Varying a minibinder against a DUF2442 domain-containing protein

The binder covers an exposed strand of its target, a DUF2442 domain-containing protein from Bacillota, along with the helices and loops beside it. This surface offers backbone groups for strand pairing, acidic side chains, and patches of aliphatic and aromatic residues.

Target sequence: MQDYFPVVVQVIPLDNYHVQVFFDNGKIVEYDASSLLQGEVFKPLQDIQVFKDTCTVLNDTLAWDISGDRSLSECIDLDPFMLYELESINHLIA

Starting binder, 63 residues: VRVRFFKIGGRDYVMEIYLDKKGNIIDMKFYELLPDGSLIPASKDNPDVKEFLYLFKKFYLDR

Modelled complex:
Amino acid sequence: MQDYFPVVVQVIPLDNYHVQVFFDNGKIVEYDASSLLQGEVFKPLQDIQVFKDTCTVLNDTLAWDISGDRSLSECIDLDPFMLYELESINHLIA
Amino acid sequence: VRVRFFKIGGRDYVMEIYLDKKGNIIDMKFYELLPDGSLIPASKDNPDVKEFLYLFKKFYLDR
């Protein structure tokens, strides 16, 4: 049997630059993007309104639609394996 | 250009993925994201880059 292959199906951006990430197997994690935003390439996301408004699911993972047209080839996305290894927060929302 | 962020071994990396209109990958560039926020080119011989590229091809091509 293949190892589980994480697929993100929903993301919920929060006001503190965190994102709640929902995987297709039901696992939910909270990712802290604040350190990511220190990178110059992520500068547009430092505006909390841009961070929240562009946050979406593209390429089956947490992404930001910086082009505004939901382009799979013009977005910022995160490695879903990195996100999946975070501790589950499912117990906090039950 | 598609920008993918990943972390291996406690180090942060950025991959730039260039795609044609049909979704075919036509180029990939790798960078290490330094703690000060700057990007420096990562060598294709970098073991973390090699490991991620292997997993990315498996994830992208074989799923």
């Amino acid at each position: 049997m293949q190892d589980y292959f994480p697929v993100v199906v929903q993301v919920i951006p929060l006001d503190n630059y965190h994102v709640q990430v929902f995987f297709d197997n039901g696992k939910i994690v909270e990712y802290d993007a604040s350190s990511l935003l220190q990178g110059e390439v992520f500068k547009p996301l430092q505006d909390i309104q841009v961070f929240k408004d562009t946050c979406t699911v593209l390429n089956d993972t947490l992404a930001w639609d910086i082009s505004g047209d939901r382009s799979l080839s013009e977005c910022i996305d995160l490695d879903p394996f990195m996100l999946y290894e975070l501790e589950s927060i499912n117990h906090l929302i039950a | 250009v598609r920008v993918r962020f990943f972390k291996i071994g406690g180090r942060d990396y950025v991959m730039e993925i260039y795609l044609d209109k049909k979704g075919n990958i036509i180029d990939m560039k790798f960078y290490e994201l330094l703690p000060d926020g700057s990007l420096i080119p990562a060598s294709k011989d970098n073991p973390d880059v090699k490991e991620f590229l292997y997993l990315f091809k498996k994830f992208y091509l074989d799923r």

All structures and effects here are computed, with outcomes drawn from interface scores rather than experiments. In the starting model, the binder's first strand runs along the target from Ser73 to Asp79. Each trial changes the incumbent, the best design so far, and a change is carried forward only if the variant ranks higher.

1. Leu33Lys alters a residue in the binder's third strand that grazes target Gly39 and Phe42. The variant ranks far lower than the starting design, which remains the incumbent. It cannot be placed on the target with confidence, so there are no reliable contacts to explain the drop.

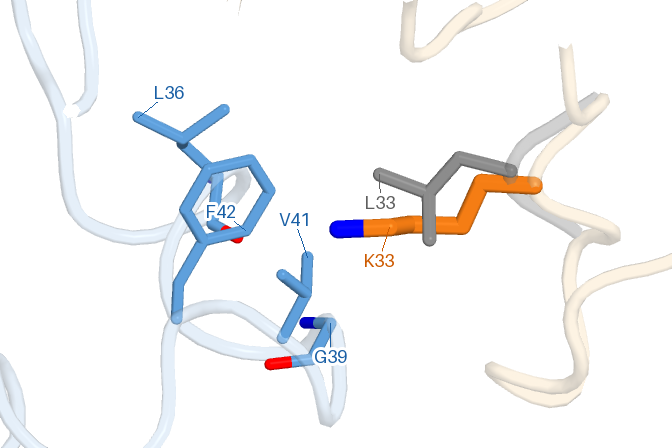
Leu33Lys is laid onto the earlier design's pose, with the old side chain gray, the new one orange, and target Leu36, Gly39, Val41 and Phe42 blue. Here and below, any dashes link polar atoms that lie close in one sampled model; the text follows the consensus of the predictions, so the two can differ.

2. Phe59Arg replaces a ring in the binder's helix that rests against target Phe5, Pro80 and Phe81. The result is superior by the score and becomes the incumbent. Arg59 still lies against both phenylalanines, though no longer Pro80. Its positive charge may suit this acidic surface, although no salt bridge appears.

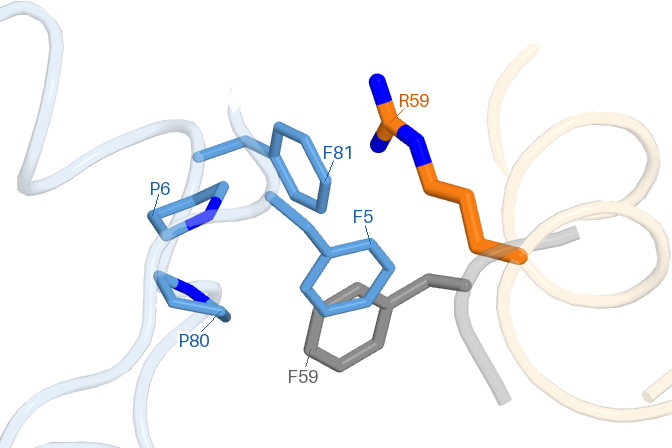
Phe59Arg is shown with target Phe5, Pro6, Pro80 and Phe81.

3. Val1Pro changes the binder's first residue, which lightly touches target Ser73, Glu74 and Cys75. This variant ranks higher, and Pro1 is carried forward. The contacts stay just as faint and do not explain the gain. Proline may stiffen the entry to the first strand.

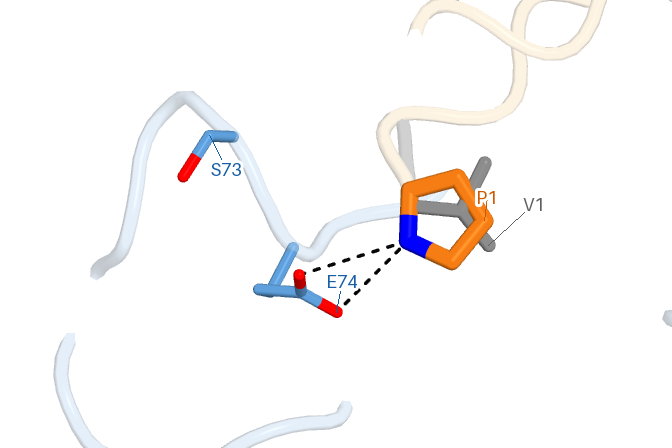
Val1Pro appears beside target Ser73 and Glu74.

4. Arg59Tyr puts a ring back where the binder's arginine meets target Phe5 and Phe81. It is inferior by the score, so Arg59 stays. Tyrosine reaches the same partners, and binder Phe52 settles against target Asp79. With both aromatic residues ranking below arginine, charge seems more useful here than a ring.

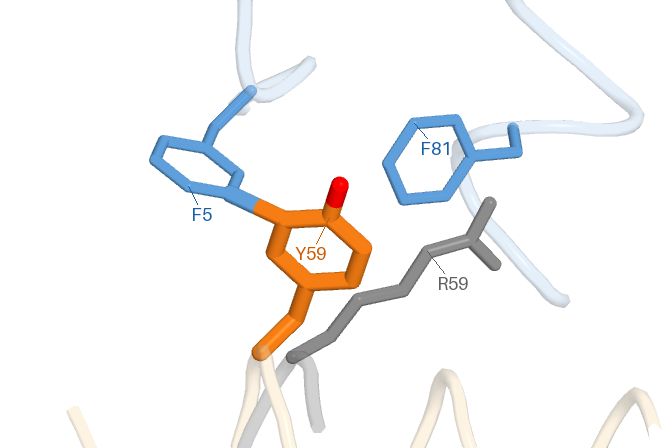
Arg59Tyr is drawn with target Phe5 and Phe81.

5. Phe52Tyr adds a hydroxyl to a binder helix residue that only just reaches target Asp79. The variant ranks higher and takes over as incumbent. Tyr52 presses against Asp79 and hydrogen bonds to it, while binder Arg4 gains a salt bridge to Asp79 and contact with target Leu78. The hydroxyl probably helps organize a polar network around the aspartate.

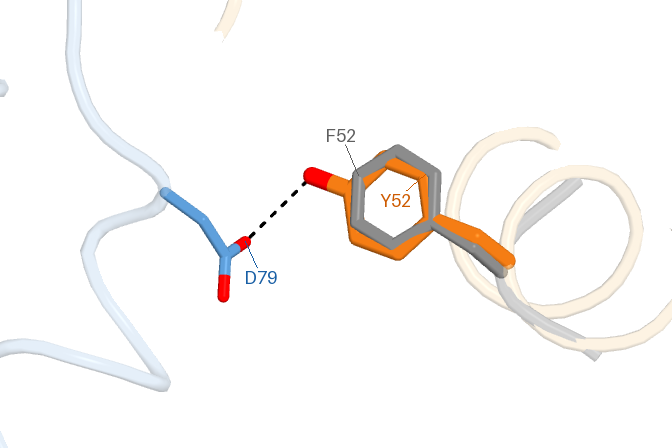
Phe52Tyr is shown next to target Asp79.

6. Phe5Trp enlarges a residue of the binder's first strand that nestles among target Leu36, Phe42, Leu78 and Met82. By the score, this is far inferior to the incumbent. Trp5 keeps the backbone hydrogen bonds to target Asp77 and Asp79 but loses Phe42, and binder Arg4 comes away from Leu78. The indole is probably too bulky for this hydrophobic site.

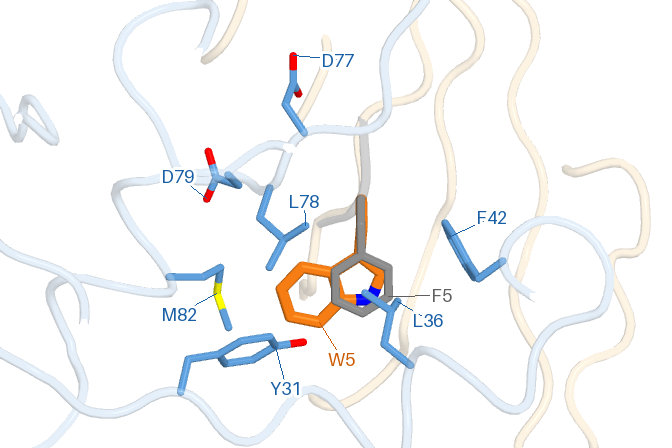
Phe5Trp is shown among target residues including Tyr31, Leu36, Phe42, Leu78 and Met82.

7. Val3Leu lengthens a binder side chain in the same strand that contacts target Val41 and Ile76. The ranking hardly moves, and Val3 stays. Leucine keeps both partners and the backbone bonds to target Cys75 and Asp77, while binder Phe5 loses contact with target Phe42. There seems to be room for the extra carbon, but no net reward.

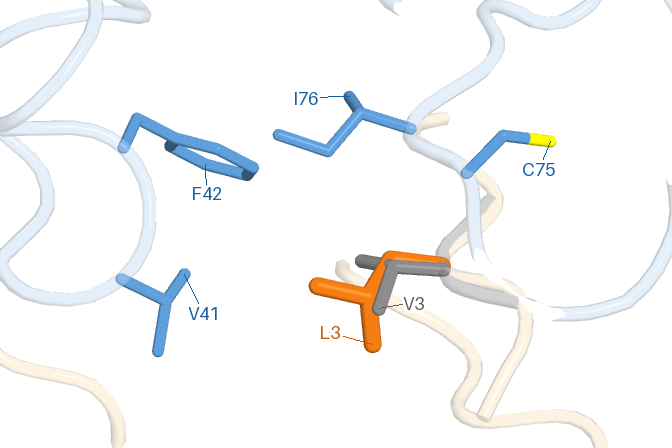
Val3Leu appears with target Val41, Phe42, Cys75 and Ile76.

8. Gly37Asn adds a side chain in the binder's fourth strand, where glycine makes a backbone hydrogen bond to target Glu40. The variant is about level with the incumbent and is not kept. Asn37 rests on target Gln38 instead of making that bond, perhaps a roughly even trade.

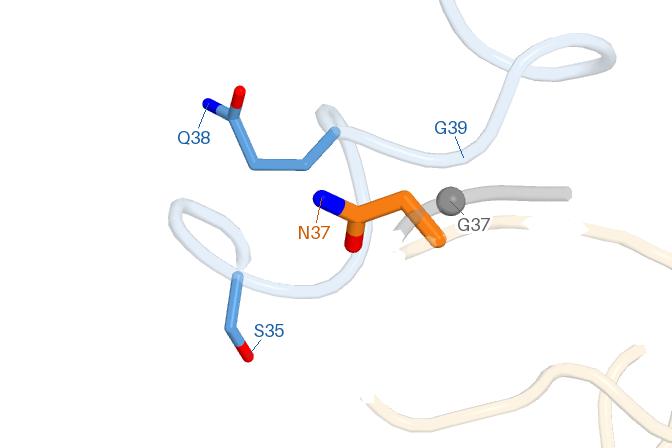
Gly37Asn is drawn beside target Ser35, Gln38 and Gly39.

9. Pro1Asn and Arg2Thr are made together. Binder Pro1 skims target Ser73 to Cys75, while Arg2 lies against Asn59 and Ser73, bonds to the Ser73 backbone and forms a salt bridge with Asp77. The pair ranks far lower than the incumbent. Both new residues make only glancing contact, binder Arg4 shifts toward target Asp77 and away from Leu78 and its Asp79 salt bridge, and binder Leu19 leaves Ser73. Losing the arginine is a plausible cause, but this trial cannot separate the two changes.

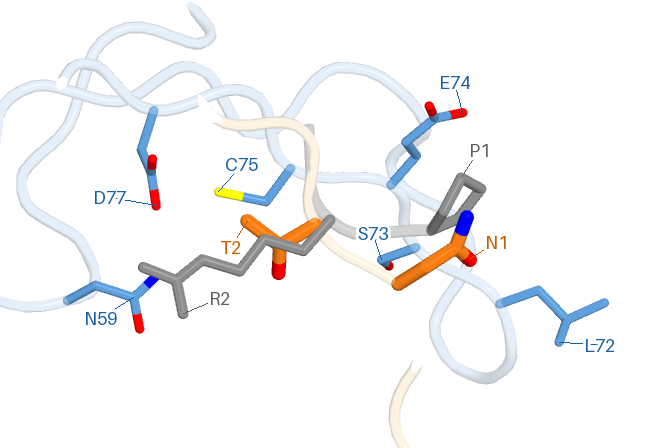
Pro1Asn and Arg2Thr are shown with target residues including Asn59, Ser73, Cys75 and Asp77.

10. Phe5Met comes with Leu33Glu. Binder Phe5 sits among target Leu36, Phe42, Leu78 and Met82, and Leu33 brushes Leu36, Gly39 and Phe42. The score is essentially unchanged, and neither change is adopted. Met5 retains Leu36, Leu78 and its backbone bonds, Glu33 stays peripheral, and binder Arg4 and Gly37 lose their links to target Leu78 and Glu40, respectively. The changes may each be tolerated or may offset one another, but charge at position 33 is not always ruinous.

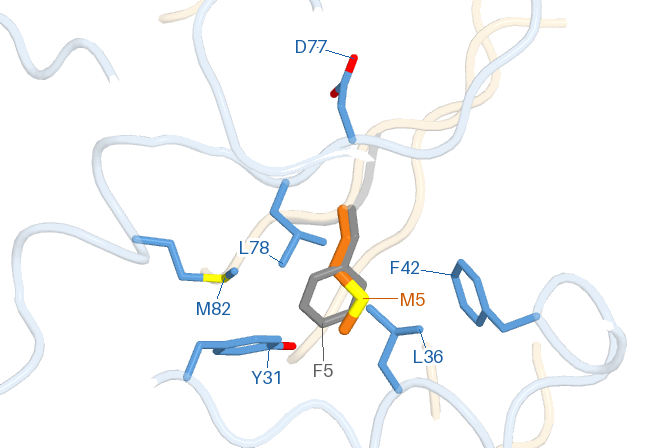
Phe5Met is shown among target residues including Leu36, Phe42, Leu78 and Met82.

11. Arg2Met removes the charge from the binder residue that contacts target Asn59 and Ser73 and pairs with Asp77. The variant is inferior by the score and is set aside. Met2 keeps only the backbone bond to Ser73, and binder Arg4 again moves toward Asp77, losing Leu78 and its Asp79 salt bridge. Arg2 may satisfy one aspartate and so free Arg4 to reach the other.

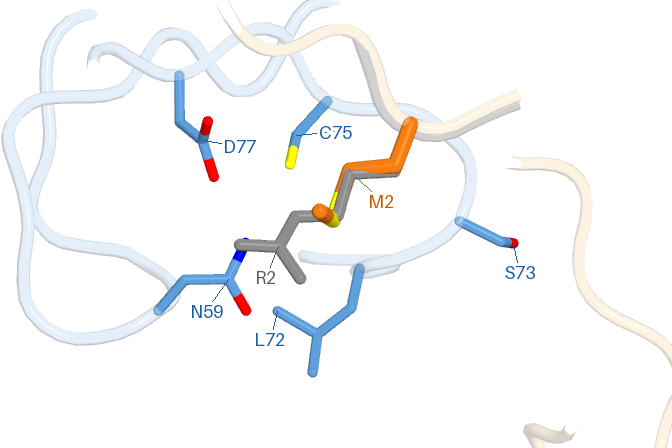
Arg2Met appears with target Asn59, Leu72, Ser73, Cys75 and Asp77.

12. Arg2Trp exchanges the same arginine, the partner of target Asn59, Ser73 and Asp77, for a large aromatic residue. It ranks lower than the incumbent. Trp2 lies against Asn59, Cys75 and Asp77 and hydrogen bonds to Asp77, yet the salt bridge is gone, as is the one from binder Arg4 to Asp79. Binder Leu39 and Arg59 also lose target Val41 and Phe81, respectively. Added packing apparently cannot replace the charge.

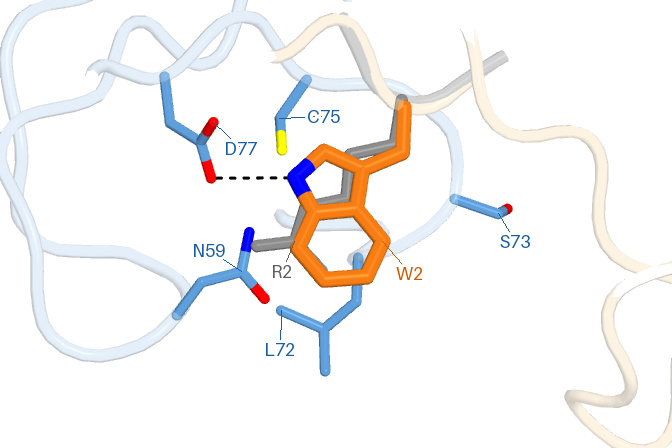
Arg2Trp is drawn with target Asn59, Leu72, Ser73, Cys75 and Asp77.

13. Ser38Thr adds a methyl group to a residue in the binder's fourth strand that grazes target Glu40. The two designs rank about equally, so serine stays. Thr38 has no consistent target contact, and the backbone bond from binder Gly37 to Glu40 disappears, which suggests that this bond contributes little.

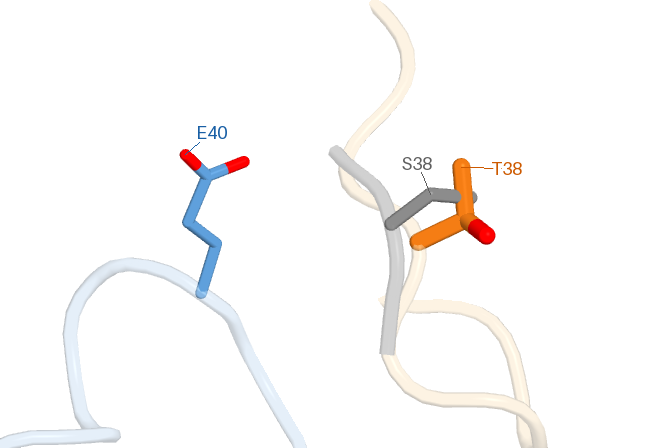
Ser38Thr is shown near target Glu40.

14. Tyr52His replaces the binder tyrosine that leans on target Asp79 and hydrogen bonds to it. The variant is far inferior by the score, and Tyr52 remains. His52 touches Asp79 without the hydrogen bond, and binder Arg4 loses its salt bridge there. Along the helix, Arg59 and Tyr60 lose target Phe81 and Phe5, respectively, although Lys58 gains target Phe5 and a salt bridge to Asp3. Histidine is probably too short to stand in for the hydroxyl.

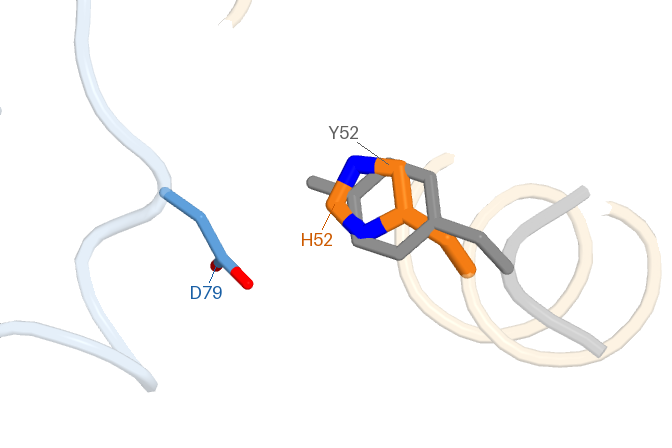
Tyr52His appears next to target Asp79.

15. Val3Phe and Leu19Phe place rings in the binder's first and second strands, where Val3 contacts target Val41 and Ile76 and Leu19 contacts Ser73. Together they rank higher, and both enter the incumbent. The rings keep those partners, binder Arg4 adds packing against target Asp77, and binder Phe5 loses target Phe42. Larger side chains may fill the interface more fully, though neither change can be credited alone.

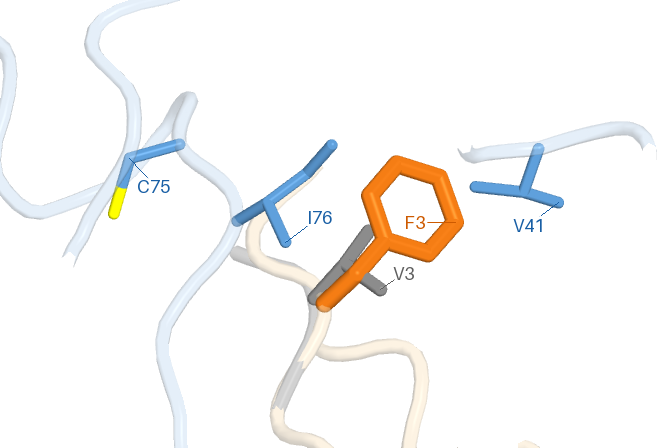
Val3Phe is shown with target Val41, Cys75 and Ile76.

16. Arg4Lys keeps the charge of a binder first-strand residue that lies along target Asp77, Leu78 and Asp79 and forms salt bridges with both aspartates. Lysine is inferior by the score and is not retained. It bridges to Asp77 and touches Asp79, but loses Leu78 and the Asp79 salt bridge. Arginine's broad guanidinium group seems better able to span the two carboxylates.

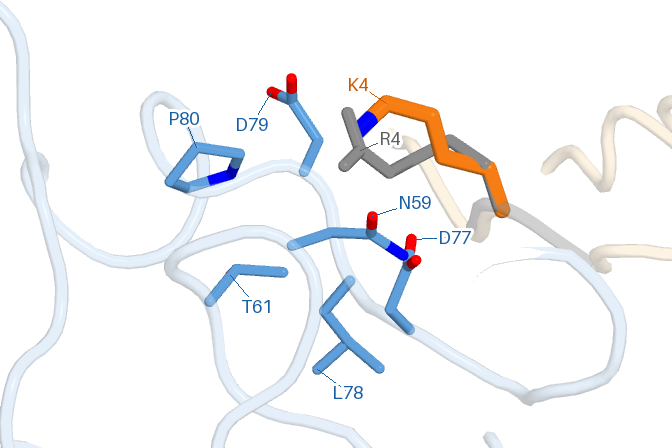
Arg4Lys is drawn with target residues including Asp77, Leu78 and Asp79.

17. Arg59Glu reverses the charge of the binder helix residue lying against target Phe5 and Phe81. The variant ranks lower, leaving the incumbent in place. Glu59 keeps only Phe5 and brings a negative charge close to target Asp79. Repulsion there would fit arginine's advantage over the neutral rings.

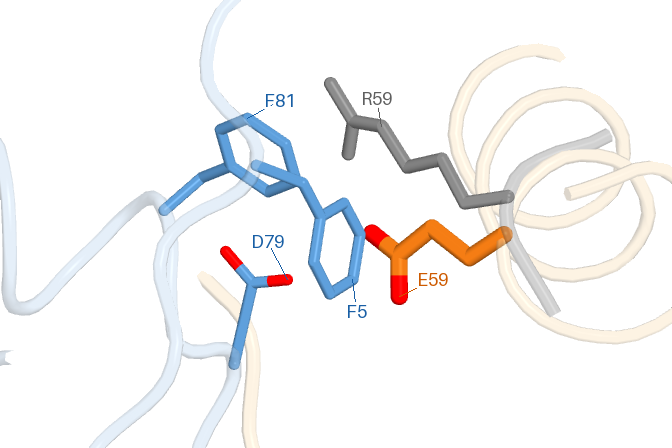
Arg59Glu appears with target Phe5, Asp79 and Phe81.

18. Pro1Ile is combined with Arg4Leu. Binder Pro1 lightly touches target Ser73 to Cys75, and Arg4 engages Asp77, Leu78 and Asp79. This design ranks far lower than the incumbent. Ile1 makes a backbone bond to Ser73, Leu4 rests on Asp77 and Leu78, and binder Arg2 gains packing on Asp77, but the salt bridges from position 4 vanish. Their loss is the likeliest cause, though removing the proline may contribute.

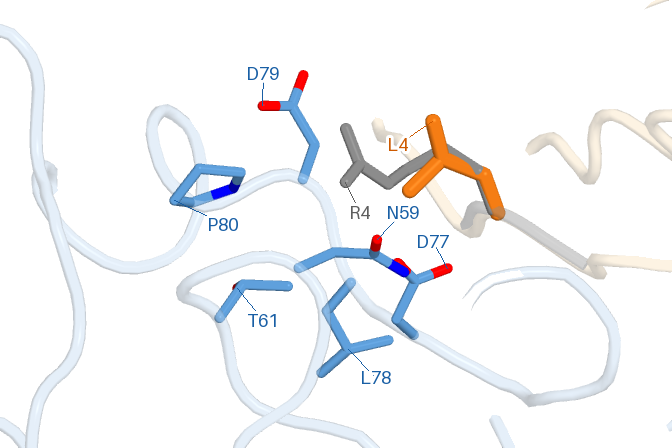
Arg4Leu is shown with target residues including Asp77, Leu78 and Asp79.

19. Gly37Phe is paired with Tyr60Val. Binder Gly37 now only skims target Gln38 to Glu40, while Tyr60, in the helix, lies against target Phe5. The pair is inferior by the score and is dropped. Phe37 reaches target Ser35 and Gln38, but Val60 makes no lasting contact. The lost aromatic packing may outweigh the new contacts, although the two effects are not separated.

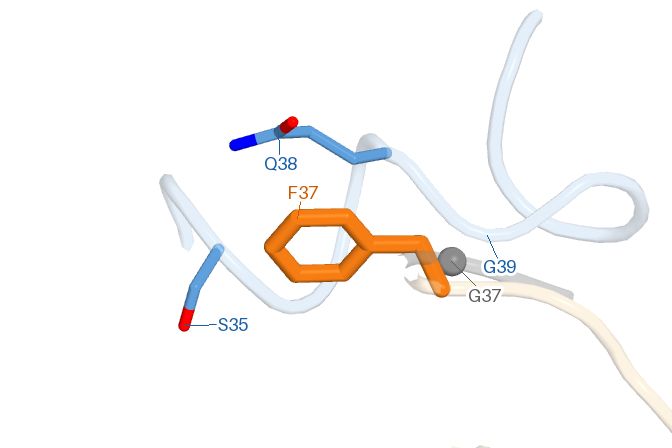
Gly37Phe is drawn beside target Ser35, Gln38 and Gly39.

The best design overall is the incumbent from trial 15, carrying Val1Pro, Val3Phe, Leu19Phe, Phe52Tyr and Phe59Arg. It ranks far higher than the start, and its interface is predicted with confidence.

Final sequence: PRFRFFKIGGRDYVMEIYFDKKGNIIDMKFYELLPDGSLIPASKDNPDVKEYLYLFKKRYLDR

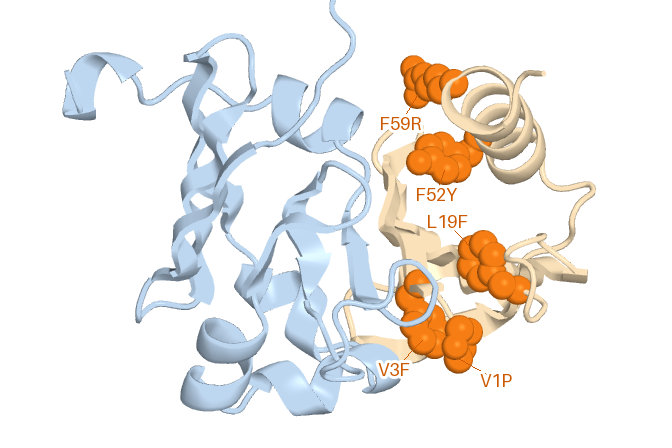
The whole final complex is shown with the target pale blue, the binder pale orange, and side chains that differ from the start as orange spheres.

The predictions favor a binder whose first strand pairs with the target backbone at Ser73, Cys75, Asp77 and Asp79, and whose side chains engage both aspartates. That calls for arginine at binder positions 2 and 4, and tyrosine at 52 to hydrogen bond with Asp79. The strand's other face should be hydrophobic, with position 3 covering target Val41 and Ile76, and binder Phe5 lying among target Leu36, Leu78 and Met82. Phenylalanines at 3 and 19 are favored as a pair, and proline is preferred over valine at 1. In the helix, Arg59 covers target Phe5 and Phe81, with Tyr60 joining it on Phe5.

The predictions disfavor replacing either strand arginine, even with lysine at 4, or removing the hydroxyl at 52. They also weigh against tryptophan at 5, lysine at 33, and an acidic or aromatic residue at 59. Modest changes at binder positions 37 and 38 make little difference to predicted binding.